The target is a DUF6193 family natural product biosynthesis protein from Streptomyces.

Target sequence: MERSQEEAWAETLEASRPPHENDWDAAFWPLLEAASHNELFRSMYPWRSMNQFYPSEVDDMRDRHEPFPSIAAGLGGYSVMAHPVTSGILLFETTDPTEAVRFAAEKILRIIGETRHP

Starting minibinder: MSEEVREEVRKKLKNYLWLVLRFEPSKKFGPSDVTDELLDKYADKLIEKYGDELEEDVDDPFELEDMVMEVLQ

A model of the two together, with the target as the first chain:
């Protein structure tokens, strides 16, 4: 059977938990922890690429088609980026990972409402 | 890859590299080191190395991750 979202989160949190060997992983952890407490993100799968967090409704990176924003962790902050990330469109930037998660979650809920309940 | 598609891909790559390199403080590039010249350099390297593969994959950050990491090394 496919992983449940709960199983995916447990695995991701365990793999990413402190202590960290580099500054990049250390910056990413507060973002992941904040997302782990958000009801919407807990209902999805947590994907990571480099310094970027990608919430998705599917447990297969190659089957992702959602136009959801992503969140990049870095020096002094978190950047919520529009889909696709290569468009370079910054939606929101903050030093507080909880604010970044909340903003991204509100955008995702709006996208879901516009595409599934017209 | 046509000239128009190549330039579109190049712009997308620079946007991605700006995001990734700017947030990689443990690499050899600090924020002030991420100049337009550096972005041009690596975008051109990526296009040269991966060519037509990028036309299909440039909007997929998980495919780009592998390509970028190889070029940075």
């Amino acid at each position: 059977m496919e992983r449940s979202q709960e199983e995916a989160w447990a695995e991701t949190l365990e793999a990413s938990r402190p202590p960290h060997e580099n500054d990049w992983d250390a910056a990413f952890w507060p973002l992941l922890e904040a997302a782990s407490h958000n009801e919407l993100f807990r209902s999805m799968y947590p994907w990571r690429s480099m310094n970027q967090f990608y919430p998705s409704e599917v447990d297969d990176m190659r089957d992702r088609h959602e136009p959801f924003p992503s969140i990049a962790a870095g020096l002094g902050g978190y950047s919520v980026m529009a889909h696709p990330v290569t468009s370079g469109i910054l939606l929101f930037e903050t030093t507080d990972p909880t604010e970044a998660v909340r903003f991204a979650a509100e955008k995702i809920l709006r996208i879901i409402g516009e595409t599934r309940h017209p | 890859m046509s000239e128009e598609v190549r330039e579109e891909v190049r712009k997308k790559l620079k946007n991605y590299l700006w995001l990734v390199l700017r947030f990689e403080p443990s690499k050899k590039f600090g924020p002030s080191d991420v100049t337009d010249e550096l972005l041009d350099k690596y975008a051109d390297k990526l296009i040269e190395k991966y060519g037509d593969e990028l036309e299909e994959d440039v909007d997929d950050p998980f495919e780009l991750e592998d390509m970028v990491m190889e070029v940075l090394q």

Every structure and outcome here reflects a computer prediction of the interface, not a laboratory measurement.

The first variant changes binder Lys12 to Gln, Leu19 to Phe and Glu65 to Gln, and is a poorer predicted binder than the starting template. The original residues rest against target Thr86, Met81 and Met50, respectively, and Glu65 also hydrogen-bonds to target Ser49. The variant cannot be placed reliably on the target, so its contacts offer no explanation, and the mutations are dropped.

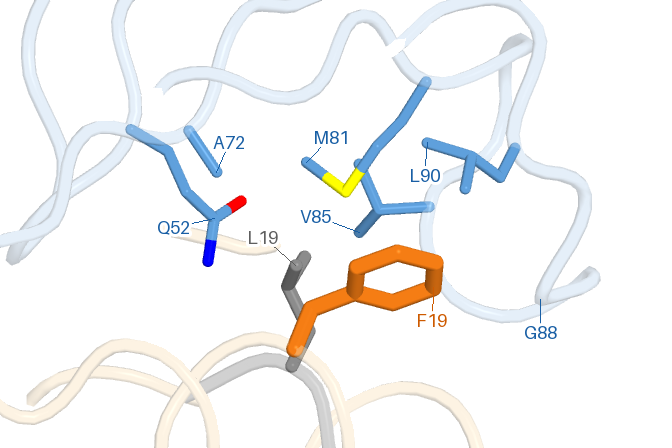
Leu19 to Phe near target Ala72, Met81 and Val85, with the old side chain gray, the new one orange and target residues blue. Only one of the repeated predictions is pictured each time, with dashes for its possible hydrogen bonds; the text follows the consensus of the predictions, so the two can differ.

With Trp18 to Glu and Phe23 to Thr, predicted affinity is higher, and this variant becomes the template. Position 18 has no lasting contact in either form. Thr23, in the first helix, lies against target Gly74 as Phe did, but adds backbone and side-chain hydrogen bonds to target Asn51. Binder Pro25 also gains contact with target Asp23. A small hydroxyl-bearing residue plausibly suits this polar spot, although neither mutation is tested alone.

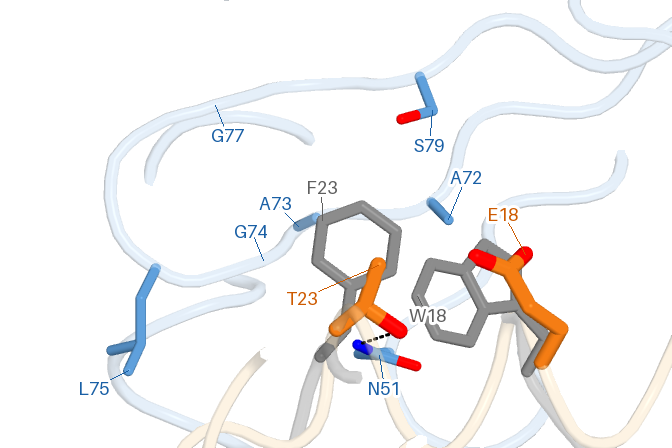
Phe23 to Thr and Trp18 to Glu, with target Asn51, Ala72 and Gly74.

Changing Asn15 to Glu and Asp59 to Pro has a strongly negative predicted effect, and the template stands. Asn15 hydrogen-bonds to the backbone of target Thr86 and Ser87, and Asp59 also bonds to Thr86. No dependable arrangement emerges for the variant. Glu lacks the amide donor of Asn, and Pro has no polar side chain, so either could undo these bonds.

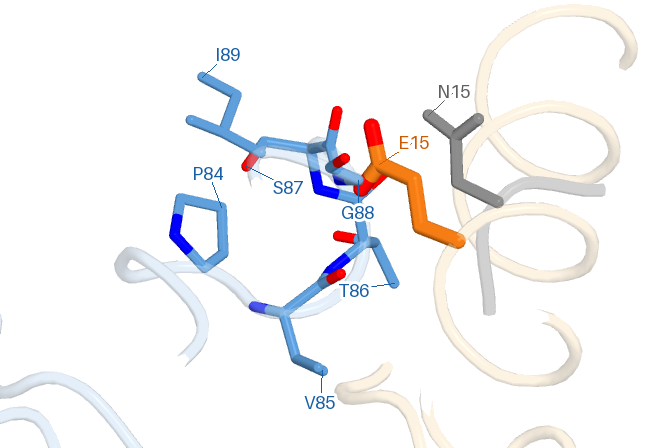
Asn15 to Glu, laid onto the earlier design's pose, near target Thr86, Ser87 and Gly88.

The calculation strongly disfavors Tyr16 to Gln with Leu64 to Asn. Tyr16 rests on target Val85, whereas Gln only grazes target Met50 and Thr86. Position 64 loses its faint contact with Thr86, and binder Thr23 loses its backbone bond to target Asn51. Replacing two largely hydrophobic side chains with amides may loosen both the interface and the binder's own packing.

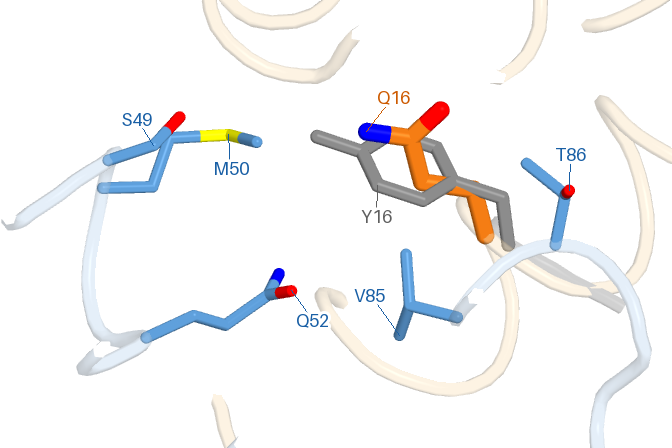
Tyr16 to Gln beside target Met50, Val85 and Thr86.

A variant carrying Pro25 to Ala and Glu65 to Arg is expected to be a weaker binder. The loop proline sits against target Asp23 and Trp24, while Ala just brushes the latter. Arg65 still meets target Met50 but gives up the hydrogen bond to target Ser49, for which a carboxylate is probably the better partner. Binder Thr23 also loses its bonds to target Asn51.

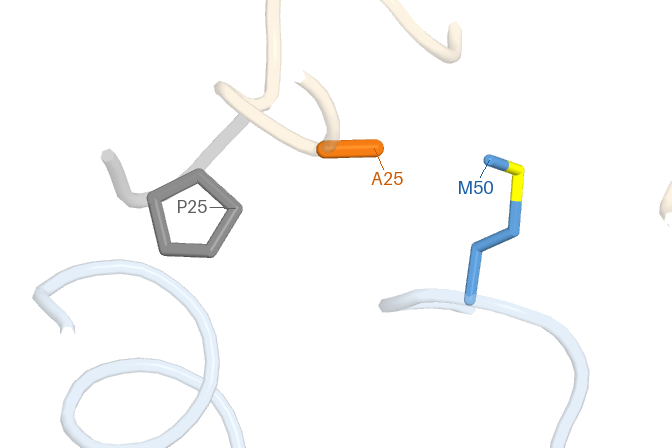
Pro25 to Ala, with the old binder laid onto the new pose and target Met50 drawn.

The single mutation Glu24 to Trp gives a better predicted binder and joins the template. Both side chains at this loop position touch the target's own Trp24. A broad indole ring probably packs against another aromatic residue better than a flexible, charged Glu does. The gain comes even though binder Phe62 loses contact with target Arg64.

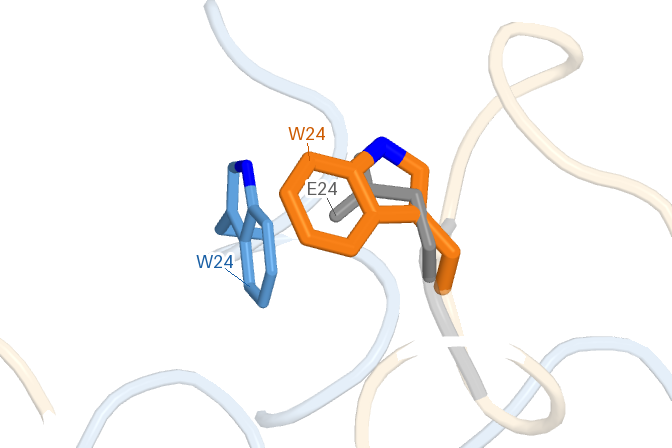
Binder Glu24 to Trp beside target Trp24.

For Thr23 to His with Pro25 to Phe, predicted affinity is much lower. His23 contacts target Ala73 and Gly74 but makes no hydrogen bonds to target Asn51. Phe25 keeps target Asp23 while trading target Trp24 for Leu75. Like the original Phe23, His may be too bulky to sit where Thr bonds, though the loop mutation could also be responsible.

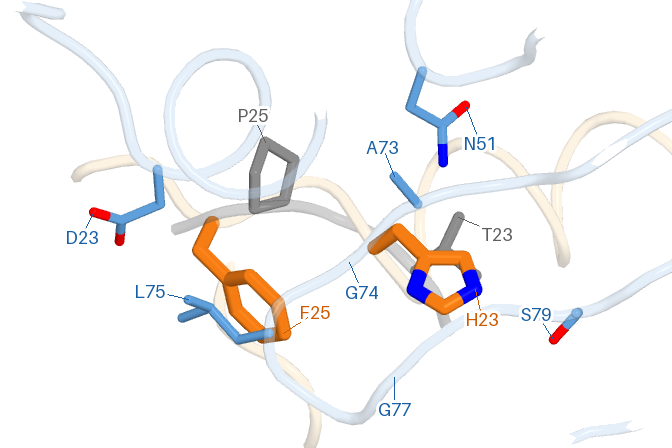
Thr23 to His and Pro25 to Phe, with target Asp23, Asn51, Gly74 and Leu75.

Together, Ser32 to Lys, Leu38 to Ile and Ile47 to Leu are favored by the calculation, and all three enter the template. None of these positions, in the loop and second helix, touches the target consistently before or after. A salt bridge appears elsewhere, between binder Glu63 and target Arg62. An indirect adjustment of the helices is possible, but no single mutation can be credited.

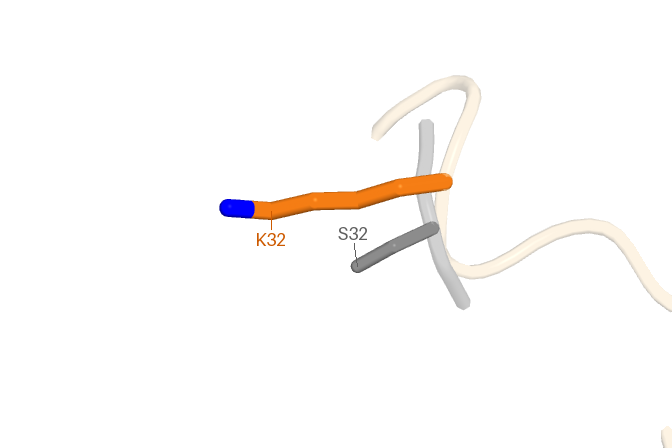
Ser32 to Lys, with no target residue close enough to draw.

Combining Tyr16 to Phe with Pro25 to Phe yields a far poorer predicted binder. Without its hydroxyl, residue 16 retains target Val85 but shifts from target Met50 to Thr86. Phe25 leaves target Asp23 and Trp24 for Leu75, and binder Ser26 and Met69 lose their contacts with that same patch. This second setback involving Phe25 suggests that the compact, rigid proline helps position the loop.

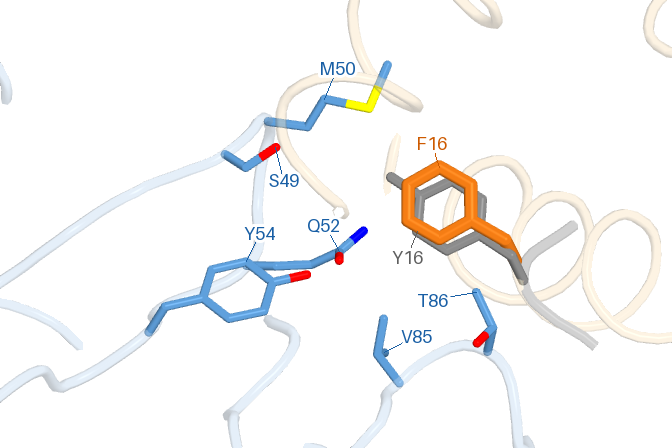
Tyr16 to Phe near target Met50, Val85 and Thr86.

For Val58 to Ala and Pro61 to Lys, the predicted effect is negative. Residue 58 only skims target Thr86 either way. Lys61 still lies against target Tyr54 and bonds to target Ser49, but the backbone bond made by Pro61 is gone. Binder Phe62 loses target Arg48 and Ser49, and the Glu63 salt bridge disappears, suggesting that the start of the third helix sits less snugly.

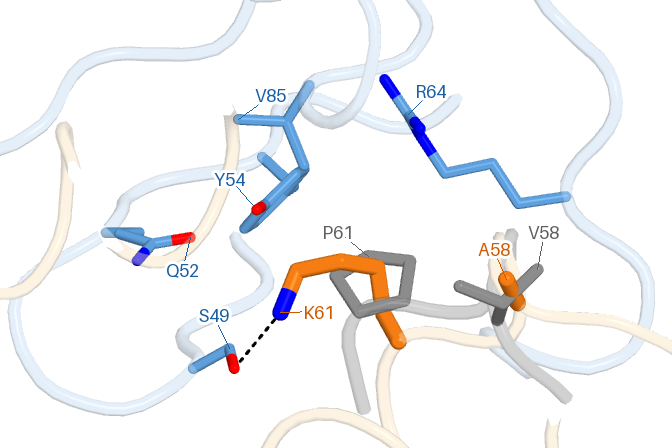
Pro61 to Lys and Val58 to Ala, with target Ser49, Tyr54 and Val85.

Met69 to Glu, made alone, lowers predicted affinity. Met69, in the third helix, nestles against target Trp24 and Met50, whereas Glu scarcely reaches Met50. Binder Tyr16 also loses Met50, and Thr23 loses its side-chain bond to target Asn51. The likely reason is that a carboxylate is a poor match for this nonpolar patch.

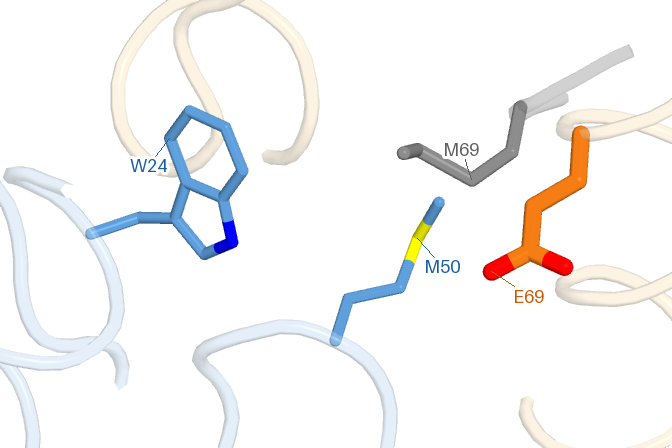
Met69 to Glu beside target Trp24 and Met50.

Arg22 to Pro is strongly disfavored by the calculation. Arg22 hydrogen-bonds to target Ser79 and forms a salt bridge with target Glu93, while Pro manages only a glancing contact with target Leu75. Proline also lacks a backbone NH and may distort the first helix. That would fit the loss of binder Asn15's packing and of Thr23's backbone bond to target Asn51.

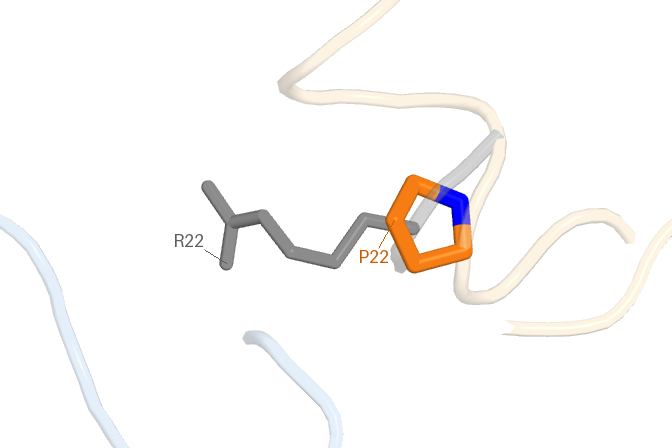
Arg22 to Pro, with the old binder laid onto the new pose and no target residue close enough to draw.

With Ser26 to Val, Pro61 to Ala and Glu65 to Asp, the design is expected to be a much weaker binder. Val26 keeps target Asp23, and Asp65 keeps its contacts with target Ser49 and Met50. Ala61, however, loses the backbone bond to Ser49 and hardly reaches target Tyr54. The binder's Glu63 salt bridge is lost again, which points toward position 61 without isolating it.

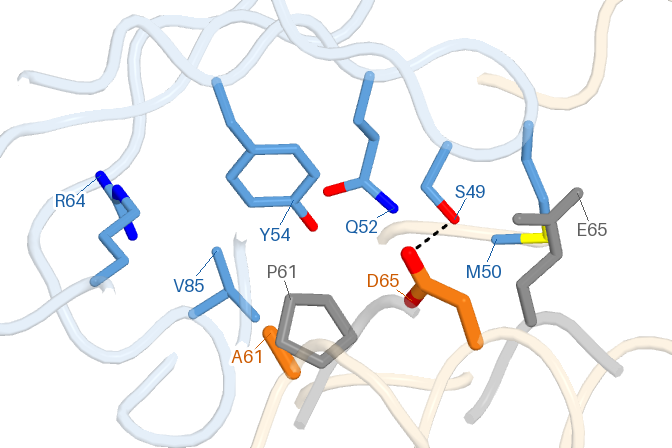
Glu65 to Asp and Pro61 to Ala, with target Ser49, Met50 and Tyr54.

Lys12 to Tyr, Pro25 to Tyr and Phe62 to Gln together have a large negative predicted effect. In the template, Lys12 meets target Thr86, Pro25 meets target Asp23 and Trp24, and Phe62 spreads across target Trp47, Arg48, Ser49 and Met61. Gln would probably cover that surface poorly, but the variant's placement is too uncertain to show which change matters.

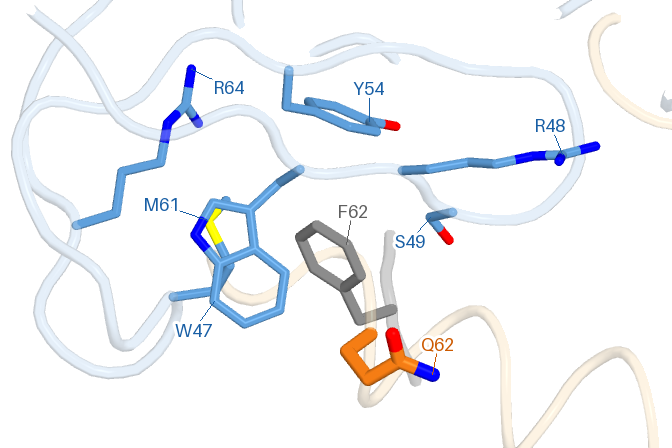
Phe62 to Gln among target Trp47, Arg48, Ser49 and Met61.

Mutating Leu17 to Val, Gly30 to Ser and Val68 to Leu produces a poorer predicted binder. None of these residues, old or new, holds a contact with the target. Yet binder Tyr16 loses target Met50 and Val85, and Arg22 loses its bond to target Ser79. Changes in the binder's internal packing or loop shape may be displacing the interface side chains.

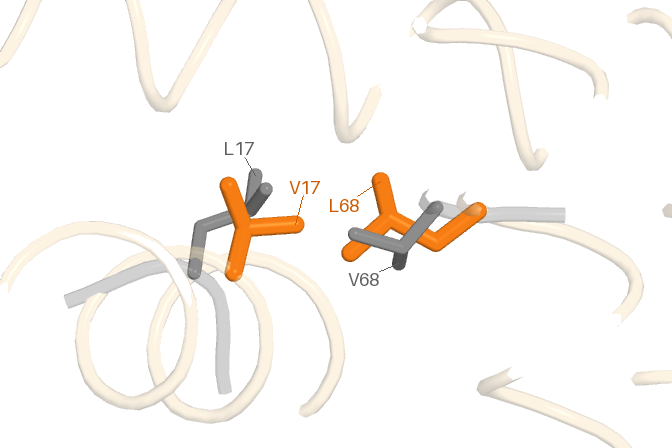
Leu17 to Val and Val68 to Leu, with no target residue near enough to draw.

For Thr23 to Tyr, Trp24 to Tyr and Gly51 to Pro in the binder, predicted affinity is far lower. Tyr23 lies on target Gly74 and Leu75 and forfeits the bonds to target Asn51. Tyr24 keeps target Trp24 and adds target Met50, while binder Arg22 loses target Ser79 and Glu93. Position 51 stays out of contact, although proline could strain the second helix. The result again fits a poor tolerance for rings at position 23.

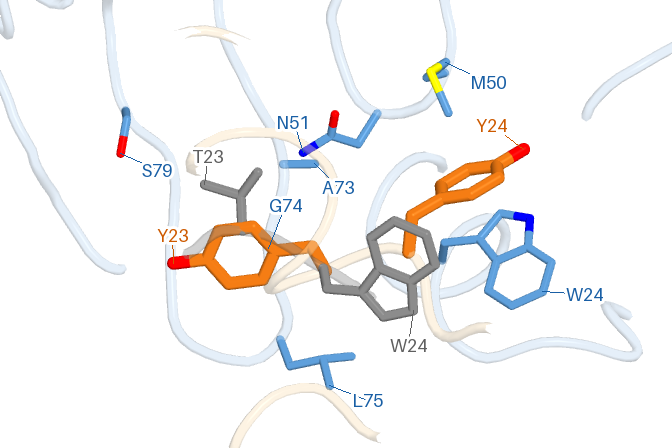
Binder Thr23 to Tyr and Trp24 to Tyr, with target Trp24, Met50, Asn51 and Gly74.

The best design overall carries Trp18 to Glu, Phe23 to Thr, Glu24 to Trp, Ser32 to Lys, Leu38 to Ile and Ile47 to Leu. It is a far better predicted binder than the start, and its interface is modelled with confidence.

Final sequence: MSEEVREEVRKKLKNYLELVLRTWPSKKFGPKDVTDEILDKYADKLLEKYGDELEEDVDDPFELEDMVMEVLQ

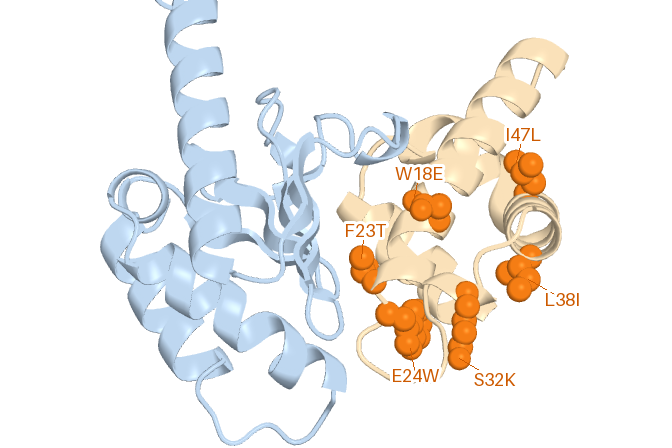
The whole final complex, with the target pale blue, the binder pale orange and side chains that differ from the start as orange spheres.

Along the binder's first helix, the predictions favor specific polar partners: Asn15 for the backbone of target Thr86 and Ser87, Arg22 for target Ser79 and Glu93, and a small Thr23 for target Asn51. Among them, Tyr16 covers target Met50 and Val85, and Leu19 covers target Ala72 and Met81. Around target Trp24, the calculation prefers nonpolar surface, supplied by binder Trp24, Pro25 and Met69. In the third helix, it favors Pro61 and Glu65 at target Ser49, an aromatic Phe62 against target Trp47 and Met61, and an acidic Glu63 opposite target Arg62.

The clearest predicted liabilities, each shown by a single mutation, are Glu at binder position 24 or 69 and Pro at 22. Combined mutations argue more tentatively against rings at 23 and against replacing Tyr16, Pro25, Pro61 or Glu65. Even conservative changes away from the interface deserve checking, since they can move predicted affinity in either direction.